# Antibody Fv Designs Against GrlR

The target was GrlR, a negative regulator of type III secretion.

Target sequence: MTVEALWSVEFVSNAGDVGAGVAIFENGNIYGGDGTYYYTGKYKIANSQVDATVKVVHYAGQPLSIFGHDPQPFDLTIGGPVSDSVMNLAGIRMDDVSKHMGLRLTKRAELP

Starting Fv, with heavy and light chains each numbered sequentially: VH: EVQLLESGGDLIQPGGSLRLSCAASGVTLSSDNFSWVRQAPGKGLEWVSIIGRKGQTYYADSVKGRFTISRDNSKNTLYLQMHSLRAEDTAVYYCARSKGDENMDVWGKGTTVTVSS VL: DIVMTQSPSFLSASVGDRVTITCRASQGILVVVAWYQQKPGKAPKLLIQANPKLQSGVPSRFSGSGSGTEFTLTISSLQPEDFATYYCQQELFLKYTFGQGTKVEIK

All structures and binding outcomes here were predicted by computer, and none was measured experimentally.

## Round 1: Heavy D101Y

Heavy D101Y greatly improved predicted binding over the starting design and became the current lead. The aspartate, in CDR-H3, had hydrogen-bonded to target S98 but lay near the like charge of target D96. Tyrosine kept the backbone hydrogen bond to target N14, rested against N14, A15, F67 and K99, and hydrogen-bonded to the F67 backbone. Relief of repulsion and a fuller fit probably both helped.

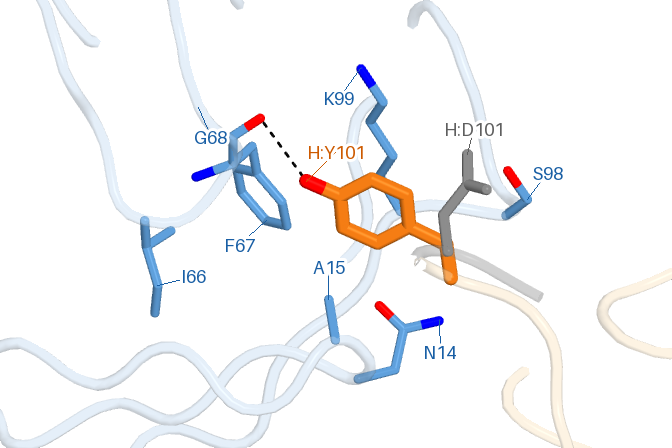
Heavy D101Y near target N14, F67 and K99, with the old side chain gray, the new one orange and target residues blue. Each close-up shows one of several predicted models, with close polar atoms joined by dashes; some don't hold up in repeat predictions, and the text doesn't count them.

## Round 2: Heavy Y101M and light V31W

With heavy Y101M and light V31W, predicted affinity fell far below that of the current lead. Methionine touched the same target residues as tyrosine but could not hydrogen-bond to the F67 backbone. Tryptophan, in CDR-L1, met only target I92, as valine had. The lost bond was a plausible cause, though the added bulk could also have contributed.

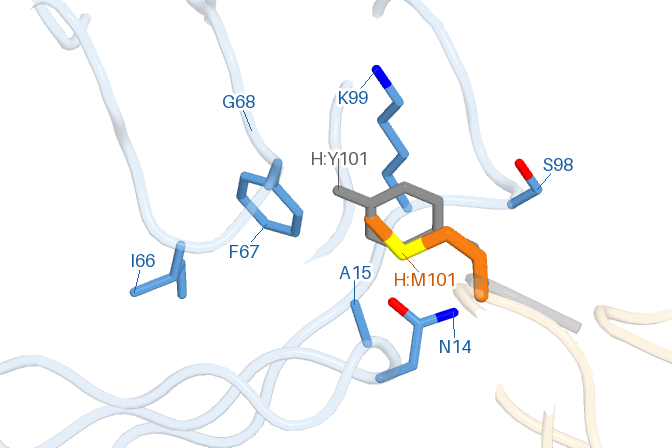
Heavy Y101M near target N14, A15, F67 and K99.

## Round 3: Heavy Y101N and light F93W

Following heavy Y101N and light F93W, the complex showed severely impaired binding in the model. The short asparagine lost tyrosine's contacts with target A15 and F67. In CDR-L3, tryptophan covered the same patch as phenylalanine: target V12, N88, G102, L103 and R104. The contacts thus pointed toward heavy position 101, without clearing the tryptophan.

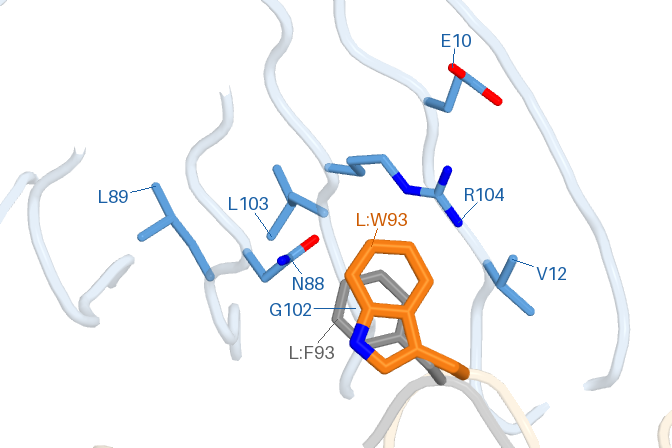
Light F93W near target V12, N88 and R104.

## Round 4: Heavy Y58W and light V32I

Once the binder took on heavy Y58W and light V32I, its predicted engagement was enhanced, and this variant became the current lead. The CDR-H2 tyrosine had made no steady contact, whereas tryptophan reached target V12, G16 and V18. Isoleucine kept valine's contact with target H100 and added I92. Both edits extended nonpolar surface toward the target, and either could have supplied the gain.

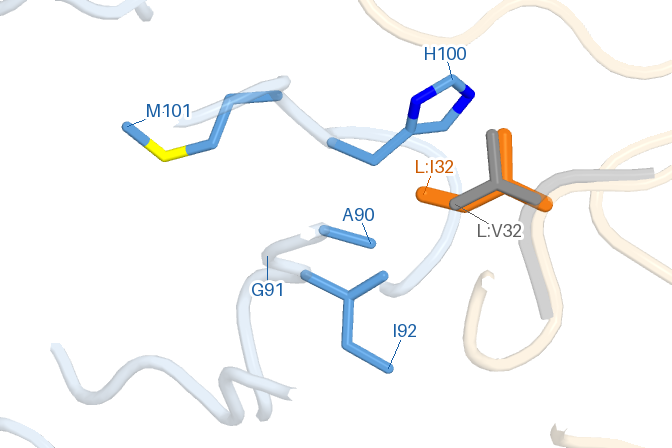
Light V32I near target I92 and H100.

## Round 5: Heavy G52N and light L94M

Heavy G52N with light L94M appeared neutral in the prediction, and neither was retained. Asparagine gave CDR-H2 a new hydrogen bond to the target A15 backbone, but heavy N33 lost its own, suggesting a simple exchange of partners. Methionine stayed against target N14 while trading V12 for A15 and G16.

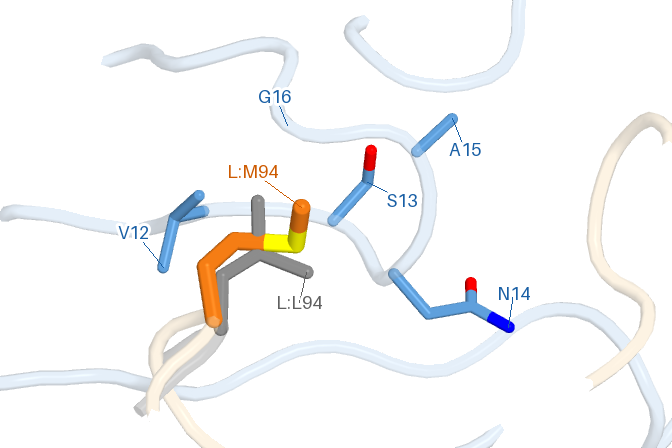
Light L94M near target V12, N14, A15 and G16.

## Round 6: Light V31M

Light V31M was predicted to bind on a par with the current lead and was set aside. Valine had only grazed target I92 and V97, and the longer methionine settled against both. Closer contact here evidently added little.

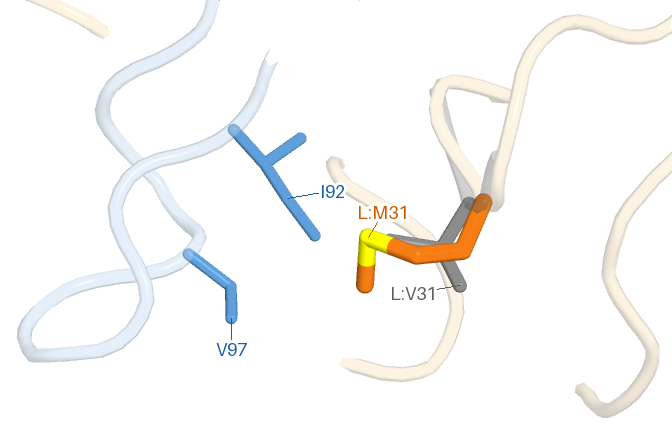
Light V31M near target I92 and V97.

## Round 7: Light L30N

Light L30N sharply reduced predicted binding. The CDR-L1 leucine had lain across target T77, A90, G91 and I92. Asparagine hydrogen-bonded to T77 and still touched I92, but left A90 and G91. An amide gives up favorable contacts with water on entering a largely nonpolar patch, and the new bond may not have repaid that cost.

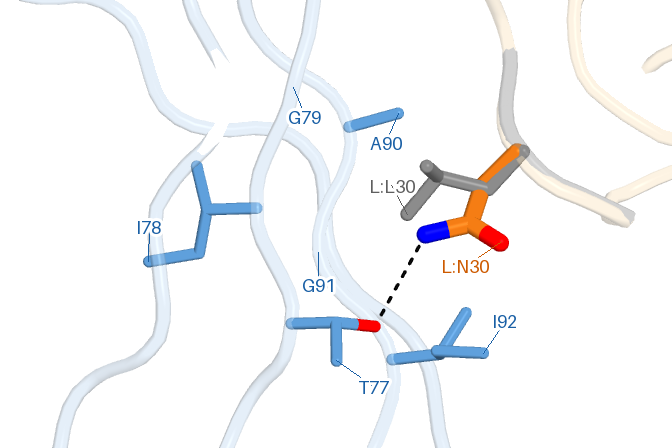
Light L30N near target T77, A90, G91 and I92.

## Round 8: Light L92M

For light L92M, predicted affinity was far down. The CDR-L3 leucine had spanned target A90 and G102, while methionine held only A90. Such small residues leave a shallow surface close to the backbone, which branched leucine may have fitted better than a flexible, unbranched chain.

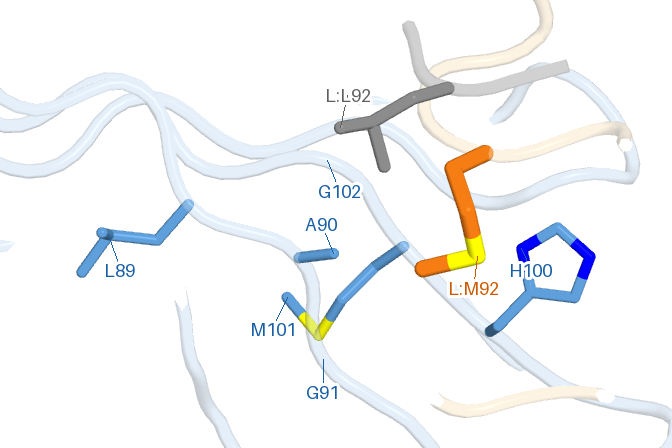
Light L92M near target A90 and G102.

## Round 9: Heavy Y101K

After heavy Y101K, the modelled complex showed weaker binding. Lysine formed a salt bridge with target D96 and touched S98 and K99, but gave up A15 and F67. Complementing the nearby charge apparently could not replace tyrosine's fit and its hydrogen bond to F67.

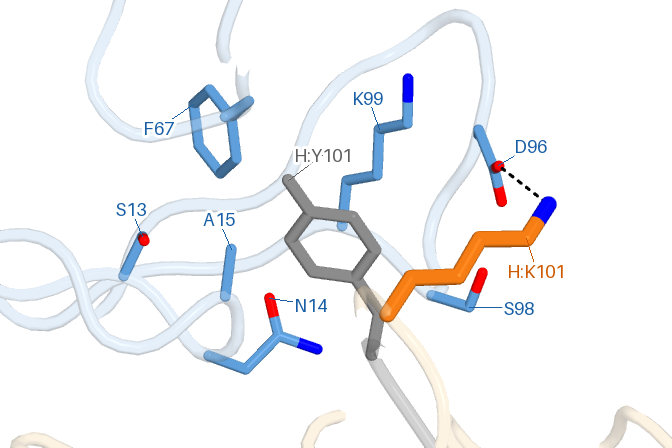
Heavy Y101K near target F67, D96 and K99.

## Round 10: Heavy N33D and light I29S

With heavy N33D and light I29S, the binder's expected engagement was badly impaired. The CDR-H1 asparagine had hydrogen-bonded to the target A15 backbone, and the isoleucine had just brushed target A90. The variant could not be placed reliably on GrlR, so its contacts offered no explanation. In general, aspartate lacks asparagine's side-chain hydrogen-bond donor, and serine supplies less nonpolar bulk to support a loop.

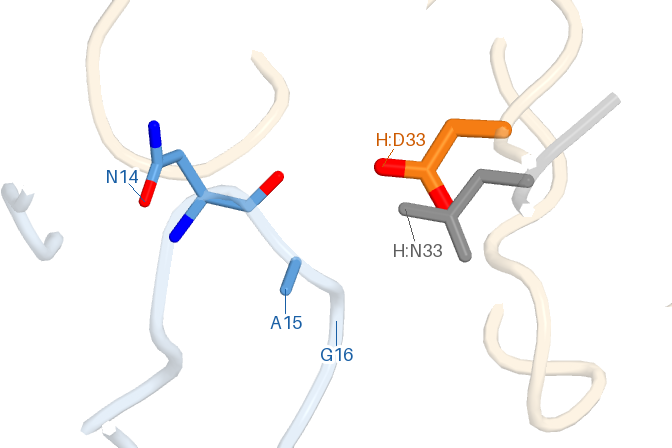
Heavy N33D near target N14, A15 and G16.

## Round 11: Light I29T and light L30A

Light I29T with light L30A appeared to leave computed binding unchanged, and the current lead stood. Alanine lost leucine's steady contacts, and threonine only skimmed target G79, G80 and A90. Elsewhere, light I32 reached target V97, and light E91 gained contact with N14 and a backbone hydrogen bond to H100. These adjustments may have compensated. Leucine was therefore dispensable in this pairing, suggesting that asparagine's polarity had mattered in round 7.

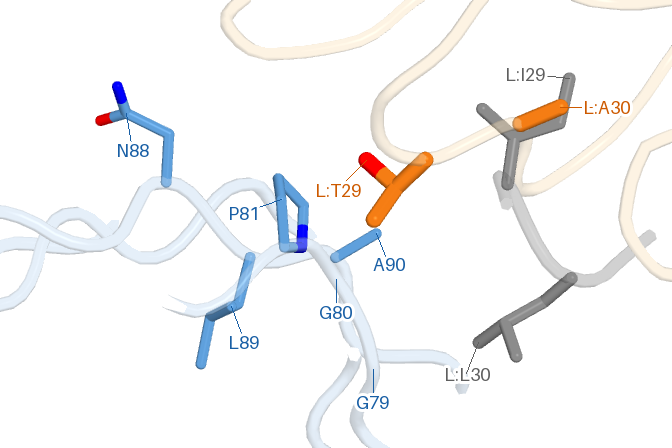
Light L30A and I29T near target G79, G80 and A90, with the old binder laid onto the new pose.

## Round 12: Heavy Y101Q and light V31M

The variant with heavy Y101Q and light V31M was predicted to bind more loosely than the current lead. Glutamine touched target N14, A15, S98 and K99 but lost F67 entirely. Methionine again met target I92 and V97. Because V31M alone had been neutral, the glutamine was the likelier cause.

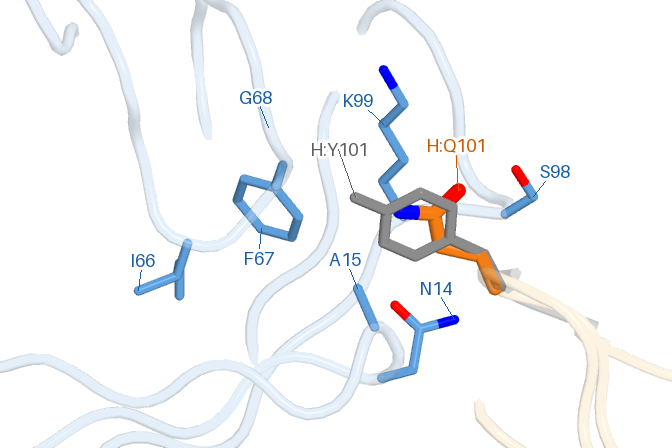
Heavy Y101Q near target N14, F67, S98 and K99.

## Round 13: Heavy N33E and light E91S

Together, heavy N33E and light E91S reduced predicted binding. Glutamate touched target A15 without asparagine's hydrogen bond to its backbone, and heavy R53 lost its bond there too. Serine, in CDR-L3, still hydrogen-bonded to target H100 but no longer lay against it. Either set of losses could have explained the decline.

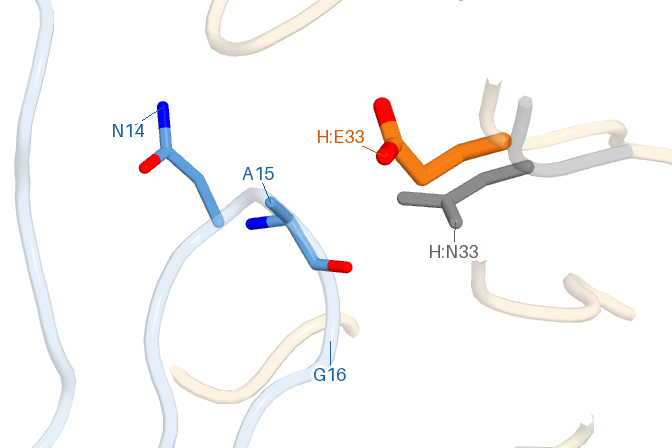
Heavy N33E near target N14, A15 and G16.

## Round 14: Light L92R and light F93W

Predicted affinity dropped steeply with light L92R and light F93W. Arginine kept target A90 but lost G102, as methionine had, and brought a charge to a site that leucine had occupied. Tryptophan retained most of phenylalanine's patch but left target N88. The shared loss of G102 cast suspicion on the arginine, though the edits were not separated.

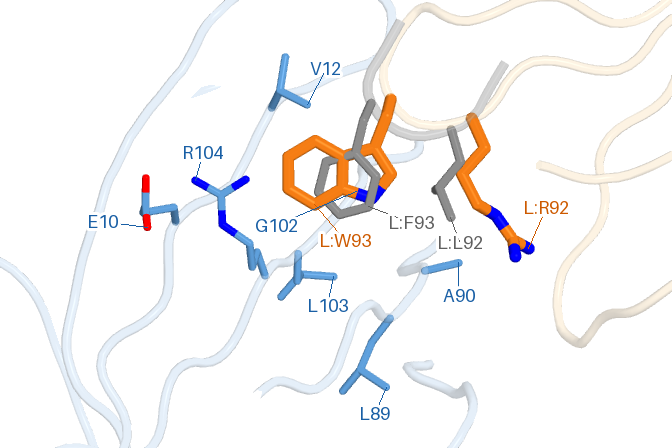
Light L92R and F93W near target V12, A90, G102 and R104.

## Round 15: Light L92M and light L94I

Following light L92M and light L94I, modelled binding was much weaker. Methionine moved from target A90 and G102 to N88 and L89, while isoleucine kept target V12 but lost N14. L92M alone had caused a large drop, so the effect of L94I remained unclear.

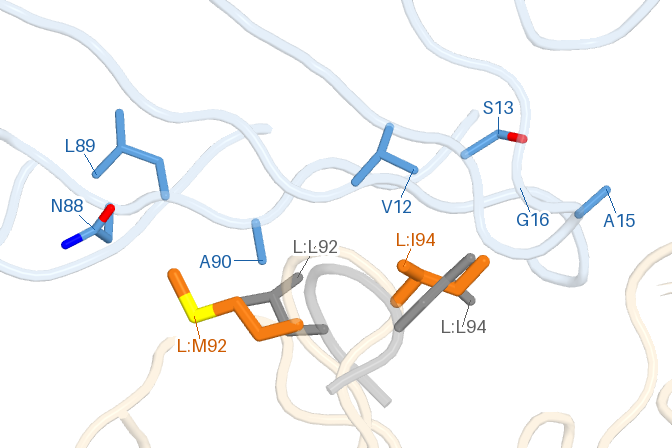
Light L92M and L94I near target V12, N88, L89 and A90.

## Round 16: Light E91D and light L94M

When the binder took on light E91D and light L94M, its predicted engagement strengthened, making this the current lead. The shorter aspartate preserved glutamate's hydrogen bond and close contact with target H100. Methionine kept target N14 and exchanged V12 for G16. The contacts did not clearly explain the gain. L94M had been part of a neutral pair in round 5, but with a different partner, so neither edit could be credited alone.

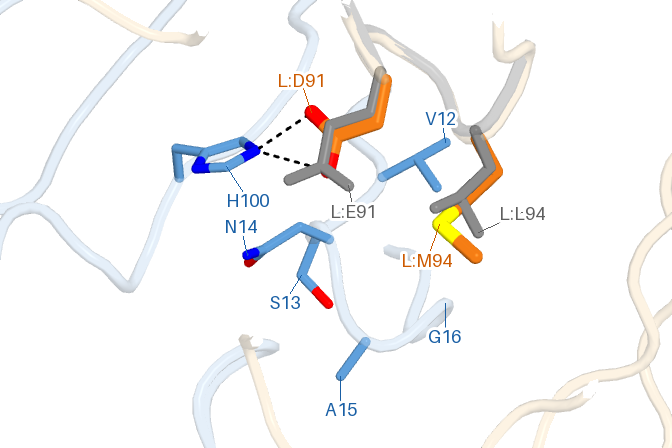
Light E91D and L94M near target N14, G16 and H100.

## Round 17: Heavy Y101L

Heavy Y101L appeared to compromise binding in the prediction. Leucine retained the backbone hydrogen bond to target N14 and the contacts with N14, A15 and K99, but missed F67. Heavy N33 and R53 also lost their bonds to the target A15 backbone. Nonpolar character alone seemed insufficient without tyrosine's reach and hydroxyl group.

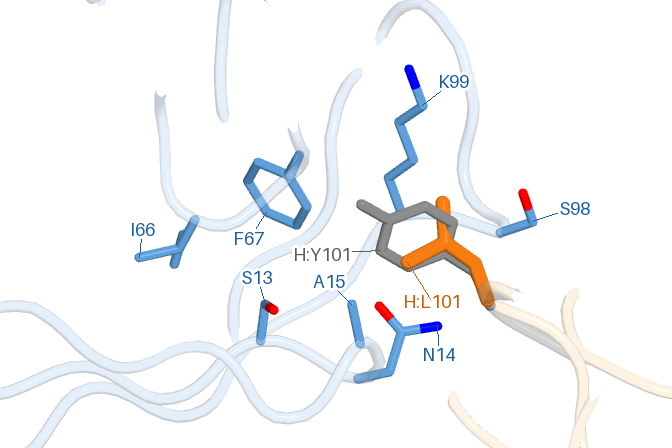
Heavy Y101L near target N14, A15, F67 and K99.

## Round 18: Heavy Q56R and light V31K

Heavy Q56R with light V31K was expected to bind about as tightly as the current lead and was not adopted. In CDR-H2, arginine exchanged glutamine's hydrogen bond to the target G16 backbone for contact with V18. Lysine lay against target I92 and V97, where valine had only grazed I92. The changes were either minor or offset one another.

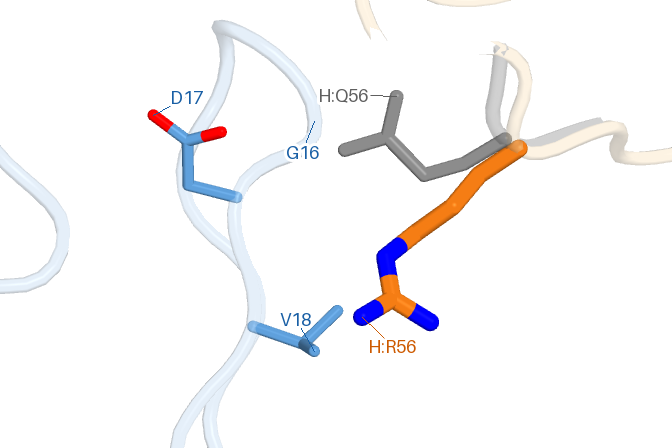
Heavy Q56R near target G16, D17 and V18.

## The resulting design

The best design came from round 16 and carried heavy Y58W and D101Y with light V32I, E91D and L94M. It had a confidently modelled interface and was predicted to bind far better than the starting Fv.

Final sequence: VH: EVQLLESGGDLIQPGGSLRLSCAASGVTLSSDNFSWVRQAPGKGLEWVSIIGRKGQTWYADSVKGRFTISRDNSKNTLYLQMHSLRAEDTAVYYCARSKGYENMDVWGKGTTVTVSS VL: DIVMTQSPSFLSASVGDRVTITCRASQGILVIVAWYQQKPGKAPKLLIQANPKLQSGVPSRFSGSGSGTEFTLTISSLQPEDFATYYCQQDLFMKYTFGQGTKVEIK

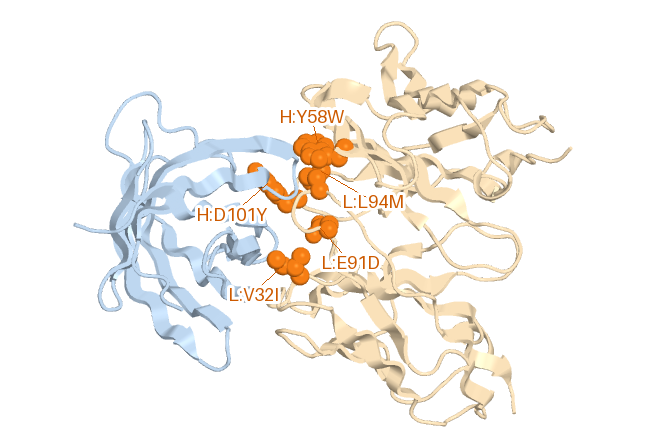
The final complex, with the target pale blue, the binder pale orange and side chains that differ from the start as orange spheres.

## What GrlR asks of a binder

The predictions most clearly favored tyrosine at heavy 101, fitted among target N14, A15, F67 and K99 and hydrogen-bonded to the F67 backbone. Every alternative lacked that bond and fared worse, although several were accompanied by another edit. Nearby, heavy N33, R53 and Q56 bonded to the backbone of target A15 and G16, and heavy R53 and K54 formed salt bridges with target D17, though the need for those charges went untested.

On the light chain, the predictions favored leucine at 92 across target A90 and G102, beside F93 on the patch around V12 and R104. They also favored two pairs whose members were never tested alone: heavy W58 with light I32, and light D91 with light M94. These placed nonpolar side chains against target G16 and I92 and a short acid against H100. Light 31 tolerated methionine or, in a pair, lysine, without benefit.

The modelled outcomes argued against replacing heavy Y101 or light L92 and against asparagine at light 30. Acids at heavy 33 and tryptophan at light 31 or 93 were also suspect, though seen only in paired edits. Overall, the predictions favored close fit to GrlR's shallow surfaces, and a new hydrogen bond or salt bridge did not make up for losing it.